Side-chain replacements in a minibinder against a DUF1844 protein

The binder covered a largely helical, hydrophobic surface, rich in leucine and methionine and edged by polar residues, on a DUF1844 domain-containing protein from a candidate division Zixibacteria bacterium. All structures and binding effects described here were computed, and none was measured.

Target sequence: MAEEGKEQNISSLYLGLVMSLEASAMQSMGKMMNPLTGKTEKNLQQAQMTIDMLDMIEKKTTGNLTPDEEKLTKRILYQLRMNYLDEINAEKASKAEHKQEESTTAKEDTKKDDKSAEKESPDNPQNQ

Starting binder sequence: SDDDDLIYVLAKIFVDLGEYFRRQLRRRRRRGDDDNDRDFFQQYFIAFGDVFYFLAKIVGDDEVEKDYEEYAKFYEEIFGS

This is the structural model for those sequences.
């Protein structure tokens, strides 16, 4: 019946870290209000970075977590990945609508219709 | 043992994250739209620093304390003077 006081302290610290990262990822996906700014904003790049940080932590802590810690970490990552995919899919749908509208307004102004656009691979440094 | 391995693993992760934040903040500062990103990364930098400090204090290991000091220097370089 060895005392596990040190293990409990480290476990609480780990759980706090994981839950803080979860909250930040949810804030970056617009699922929670940012308590410091009072705003809800989407920044999917920041959400991905936070999820990547959690993924790295899970992988580097493998074999060093209790079963409950490991289960919680995997559950949080799964939920964050699902939410992230939903946001990415919603962004793709919005871009498809803009592409359709842009194609409708972009008339054929070119002197010739080239069917093989591959030869003109756009390495032109447009304003990208 | 398990606790010793996790302690050293976490210390290395924190140092690597500090370097990552430093690199990201330099890139975003050059774009002129880094105020929101600066607050976002600064909050993590501080939060990880608080966790790292408590880890170093609880463990009392010289190697962990040196890693914490390196992390704190990254923060000072970005947000100090």
């Amino acid at each position: 019946m060895a005392e596990e006081g040190k293990e409990q302290n480290i476990s609480s610290l780990y759980l706090g870290l994981v839950m803080s990262l979860e909250a930040s990822a949810m804030q970056s996906m617009g699922k929670m209000m940012n308590p410091l700014t009072g705003k809800t904003e989407k920044n999917l790049q920041q959400a991905q970075m936070t999820i990547d940080m959690l993924d790295m932590i899970e992988k580097k802590t493998t074999g060093n977590l209790t079963p409950d810690e490991e289960k919680l970490t995997k559950r949080i990552l799964y939920q964050l990945r699902m939410n992230y995919l939903d946001e990415i899919n919603a962004e793709k749908a919005s871009k498809a609508e803009h592409k359709q509208e842009e194609s409708t307004t972009a008339k054929e102004d070119t002197k010739k219709d080239d069917k093989s656009a591959e030869k003109e691979s756009p390495d032109n440094p447009q304003n990208q | 043992s398990d606790d010793d391995d996790l302690i050293y693993v976490l210390a290395k992760i924190f140092v690597d994250l500090g370097e990552y934040f430093r690199r990201q903040l330099r890139r975003r500062r050059r774009r002129g739209d880094d105020d929101n990103d600066r607050d976002f990364f600064q909050q993590y930098f501080i939060a990880f620093g608080d966790v790292f400090y408590f880890l170093a204090k609880i463990v009392g290991d010289d190697e962990v304390e040196k890693d914490y000091e390196e992390y704190a220097k990254f923060y000072e370089e970005i947000f100090g003077s």

The 81-residue binder faced this surface with its first two helices. Each round applied replacements to the working design, the best binder so far, and was compared with it.

In round 1, V9I/F40G was predicted to bind more weakly and was not kept. Binder V9, in helix 1, had grazed target K60, while binder F40, in helix 2, had rested against target Q46. Glycine removes the ring and favors helices poorly, either of which could have contributed. No reliable pose emerged, so the new contacts were unknown.

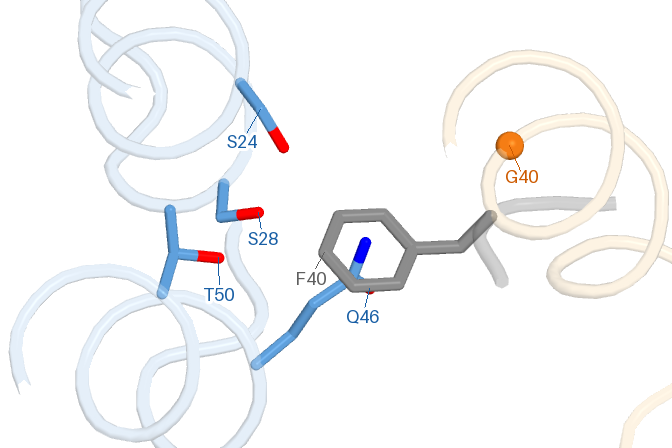
F40G with target S24, S28, Q46 and T50; in close-ups, the old side chain is gray, the new one orange and target residues blue. In every panel, a dashed line is a polar contact in that particular model; a bond that most other predictions lack is treated as absent in the text.

With F21W/F40L in round 2, the modelled interaction became much weaker, and the pair was dropped. Binder F21, in helix 1, had only brushed target M53. Tryptophan may have been too bulky there, or leucine a poor substitute for the flat ring against target Q46, but the pose was too uncertain to tell.

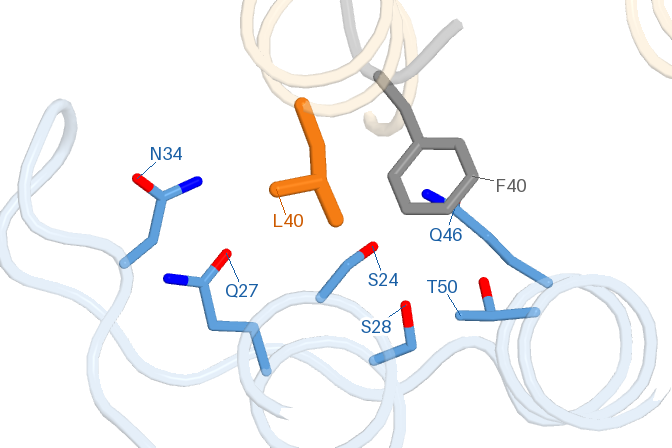
F40L with target S24, Q27, S28, N34, Q46 and T50.

Round 3 tested F40G/Y44L, which had a negative predicted effect and was discarded. Binder Y44, in helix 2, had packed against target L21 and S24 and hydrogen-bonded to S24. Leucine cannot form that bond, and the variant, which had no dependable pose, lacked two aromatic rings on successive helical turns.

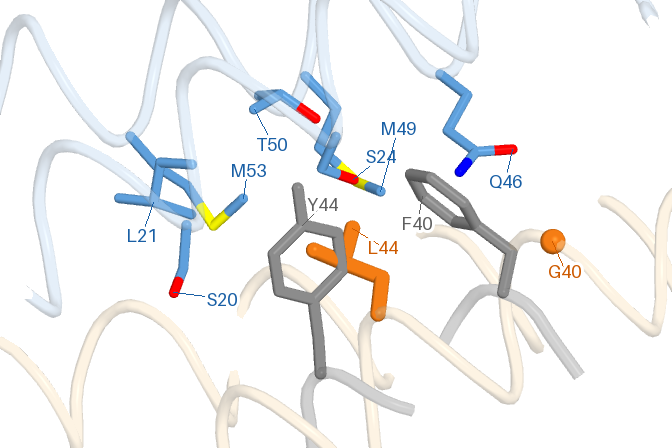
Y44L and F40G with target S20, L21, S24, Q46, M49, T50 and M53.

L17E/Y20I, in round 4, was predicted to bind far more weakly and was rejected. In helix 1, binder L17 had lain against target M56, whereas binder Y20 had no persistent partner. A charge beside methionine was the likelier problem, although the variant could not be placed with confidence.

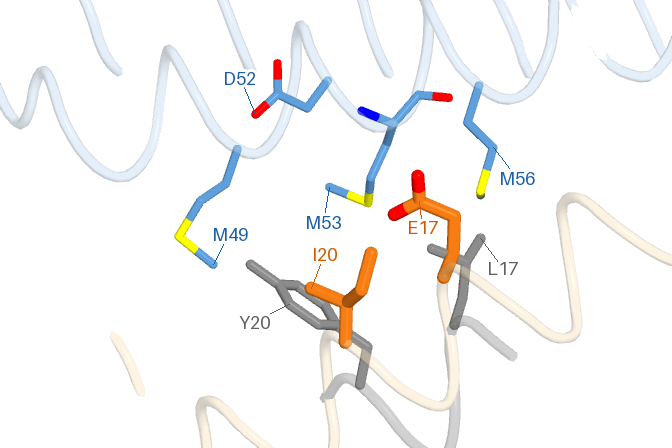
L17E and Y20I, overlaid on the earlier design's pose, with target M49, D52, M53 and M56.

In round 5, V51L/I58S strengthened the modelled interaction and became the working design. In helix 2, binder V51 had touched target L13, and the longer leucine reached target L17. Binder I58 had packed on target N9, while serine only skimmed target K6. Elsewhere, binder F14, F54 and D37 gained contacts with target L13, N9 and N43, respectively, and binder F48 lost target M53. Leucine plausibly filled the hydrophobic patch better, though neither replacement was tested alone.

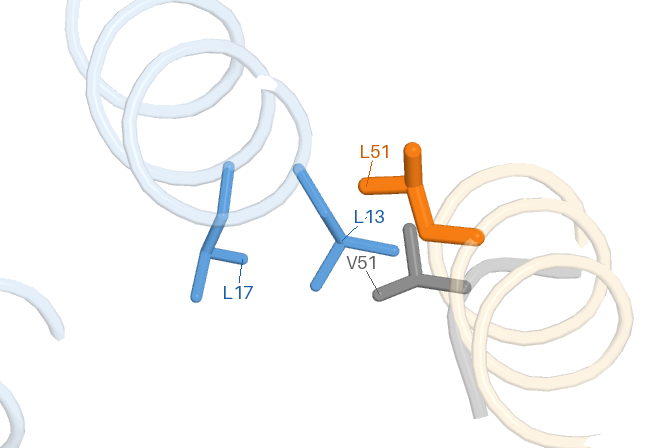
V51L with target L13 and L17.

Round 6 introduced Q43N/A56V, which was predicted to bind more tightly and was carried forward. Shortening binder Q43 removed its contact with target L36, and binder position 56, also in helix 2, had no lasting target contact before or after. Binder F40 gained packing on target M53, suggesting an indirect adjustment of the fit.

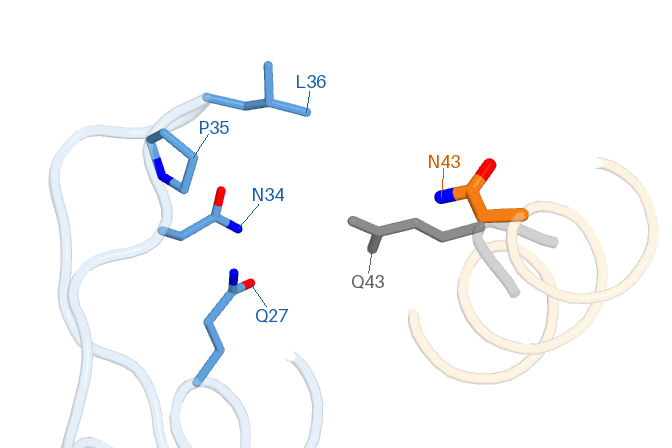
Q43N with target Q27, N34, P35 and L36.

The predicted effect of V9Y/F54I in round 7 was strongly negative, so the working design stood. Binder V9 had sat against target K60 and T61, and binder F54, in helix 2, against target N9 and L13. Tyrosine may have crowded the first site, or isoleucine underfilled the second; no trustworthy pose was available to decide.

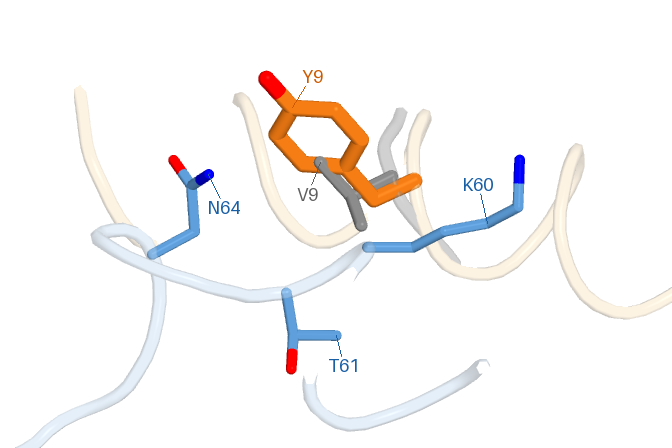
V9Y with target K60, T61 and N64.

F48Y/V59W, in round 8, greatly weakened the modelled interaction and was set aside. In helix 2, binder F48 had packed on target L17 and L21, and binder V59 had lightly touched target K6 and I10. A hydroxyl among leucines or a large ring at the edge could each be costly, but the pose was unresolved.

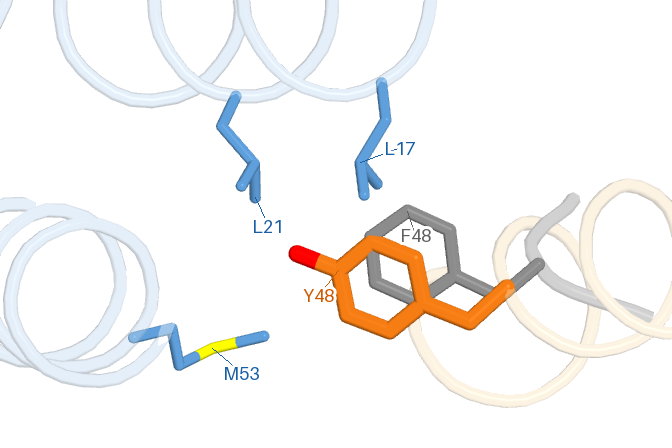
F48Y with target L17, L21 and M53.

In round 9, V9K/Y44D was predicted to bind much more weakly and was not retained. Although the new pose was unreliable, the old contacts suggested two problems. Lysine at binder position 9 put a like charge near target K60, and aspartate replaced a ring that had covered target L21, S24 and M53 and hydrogen-bonded to S24.

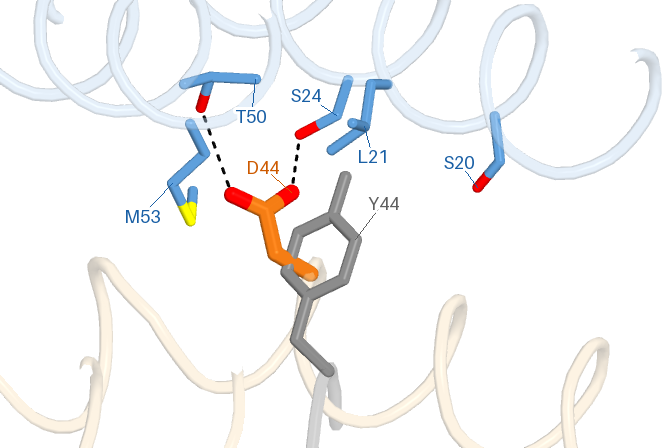
Y44D with target S20, L21, S24, T50 and M53.

For D2R/D4A in round 10, the predicted effect was positive, and the variant became the working design. Neither position, in the binder's N-terminal loop, held a steady target contact before or after. However, binder L10 gained packing on target I10, and binder L51 on target L13. Reducing the negative charge of this aspartate-rich end may have helped the nearby helix settle.

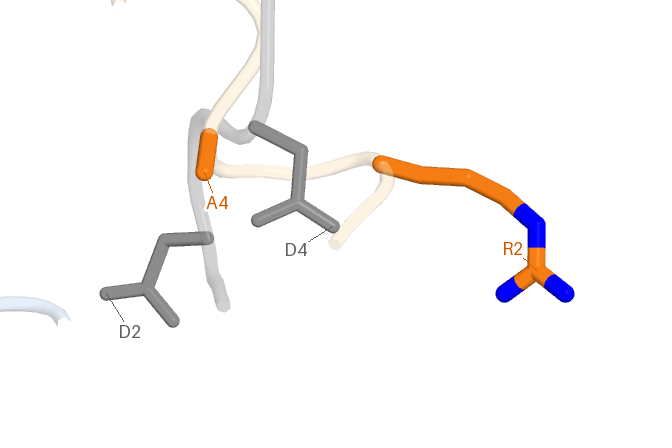
D2R and D4A, with the old binder overlaid on the new pose and no target residue close enough to draw.

Round 11 brought I13L/F40S, which made the modelled interaction far weaker and was dropped. In helix 1, binder I13 had packed on target M56, I57 and K60; leucine lost M56. Binder F40 had spanned target Q46, M49 and M53, whereas serine only hydrogen-bonded to Q46, and binder D37 lost its own bond to that residue. Reduced methionine coverage probably outweighed the gains, which included binder Y20 packing on target M49 and binder Y44 bonding to target T50.

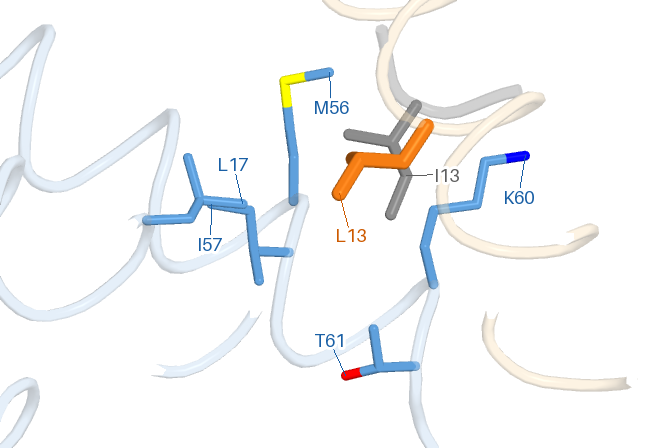
I13L with target L17, M56, I57, K60 and T61.

R28L/V59T, in round 12, left predicted binding essentially unchanged and was not adopted. Binder positions 28, in helix 1, and 59, in helix 2, had no stable target contact with either side chain, consistent with their tolerating a change in polarity.

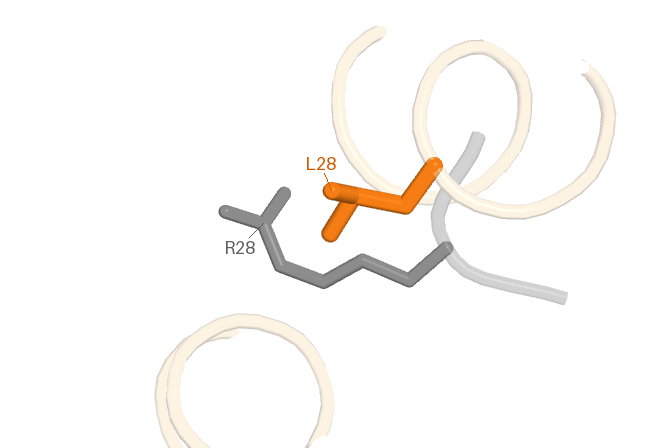
R28L, with no target residue close enough to draw.

In round 13, D37M/K73R had a neutral predicted effect, and the working design was retained. Binder D37, in helix 2, exchanged a hydrogen bond to target Q46 for methionine packing on target Q45, Q46 and M49, apparently an even trade. Binder position 73, in helix 3, stayed clear of the target.

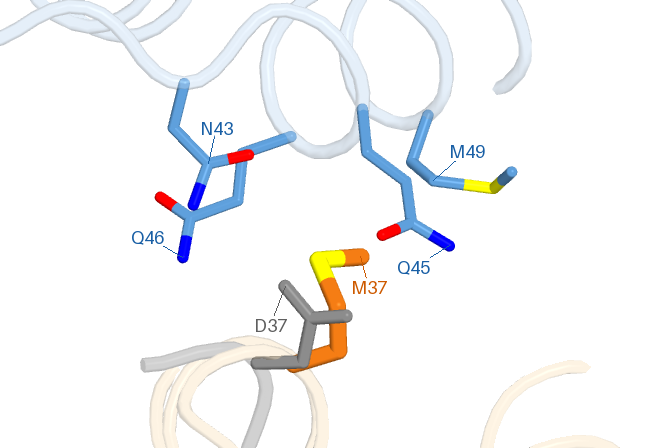
D37M with target N43, Q45, Q46 and M49.

D3A/S58T, in round 14, was predicted to bind more weakly and was discarded. Neither binder position had held a steady contact in the working design. Alanine now touched target K6, while threonine found no partner. Binder R2 gained a salt bridge to target E7 and binder Y44 a hydrogen bond to target T50, but binder L10 lost target I10. That lost packing may have mattered more than the additions.

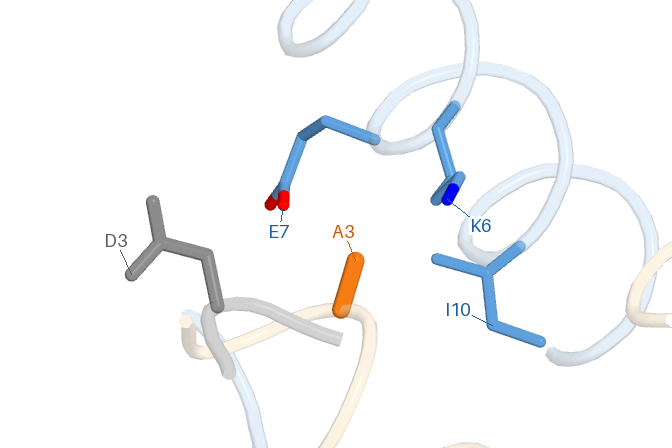
D3A, with the old binder overlaid on the new pose, and target K6, E7 and I10.

With F41W/F54Y in round 15, the modelled interaction weakened, and the pair was not kept. In helix 2, binder position 41 still packed on target M49 and position 54 on target L13, and binder Y44 gained the bond to target T50. These contacts did not explain the decline, though both new rings were larger and carried polar groups.

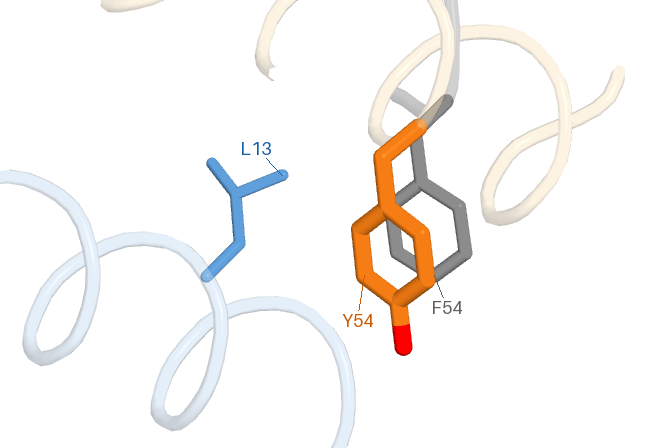
F54Y with target L13.

In round 16, N36Y/F40T had a strongly negative predicted effect and was rejected. Binder N36, in helix 2, had made a backbone hydrogen bond with target Q46, which disappeared with tyrosine. Threonine at binder position 40 touched and hydrogen-bonded to Q46 but no longer reached target M49 or M53. Binder L10 and Y44 also lost target I10 and L21, respectively. New contacts from binder F14 to target L17 and binder Y44 to target T50 apparently could not offset these losses.

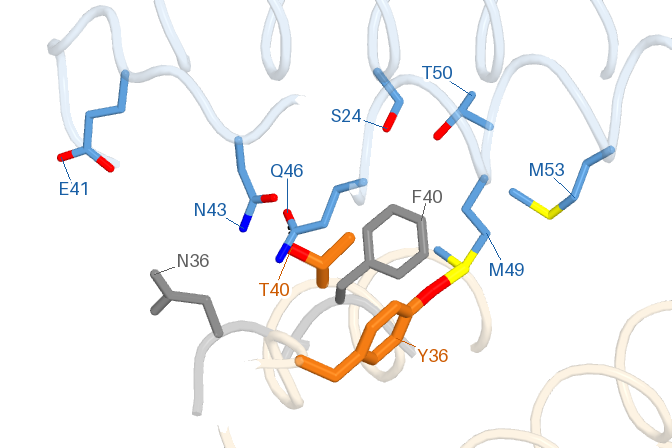
F40T and N36Y with target S24, E41, N43, Q46, M49, T50 and M53.

The best design overall came from round 10 and carried D2R/D4A/Q43N/V51L/A56V/I58S. It had a confidently modelled interface and was predicted to bind far more tightly than the starting binder.

Final binder sequence: SRDADLIYVLAKIFVDLGEYFRRQLRRRRRRGDDDNDRDFFQNYFIAFGDLFYFLVKSVGDDEVEKDYEEYAKFYEEIFGS

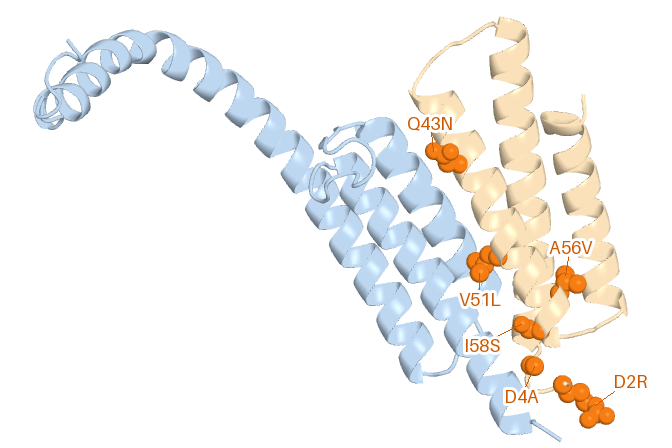
The final complex, with the target pale blue, the binder pale orange and side chains that differ from the start as orange spheres.

The predictions favored broad hydrophobic coverage of this target, although paired replacements left individual contributions uncertain. On binder helix 1, aliphatic L6, I7 and L10 covered target I10, V9 met target T61, and I13 and L17 covered the patch around target M56. On binder helix 2, the favored side chains were phenylalanines at 40 and 41 against target M49, tyrosine at 44 for target L21, M53 and the S24 hydrogen bond, and F48, L51, F54 and L55 over the target's L13, L17 and L21. At the edges, binder D16 paired with target K60, and binder N36 and D37 bonded to target Q46, with methionine tolerated at 37. A less acidic N-terminus was favored when changed at binder positions 2 and 4, but not in the pair that included position 3.

The predictions disfavored every variant that removed the ring at binder position 40 or 44, enlarged V9, placed a charge at 17, or introduced tyrosine or tryptophan at 21, 41, 48 or 54. New hydrogen bonds to target Q46 or T50 did not make up for lost hydrophobic packing in the models.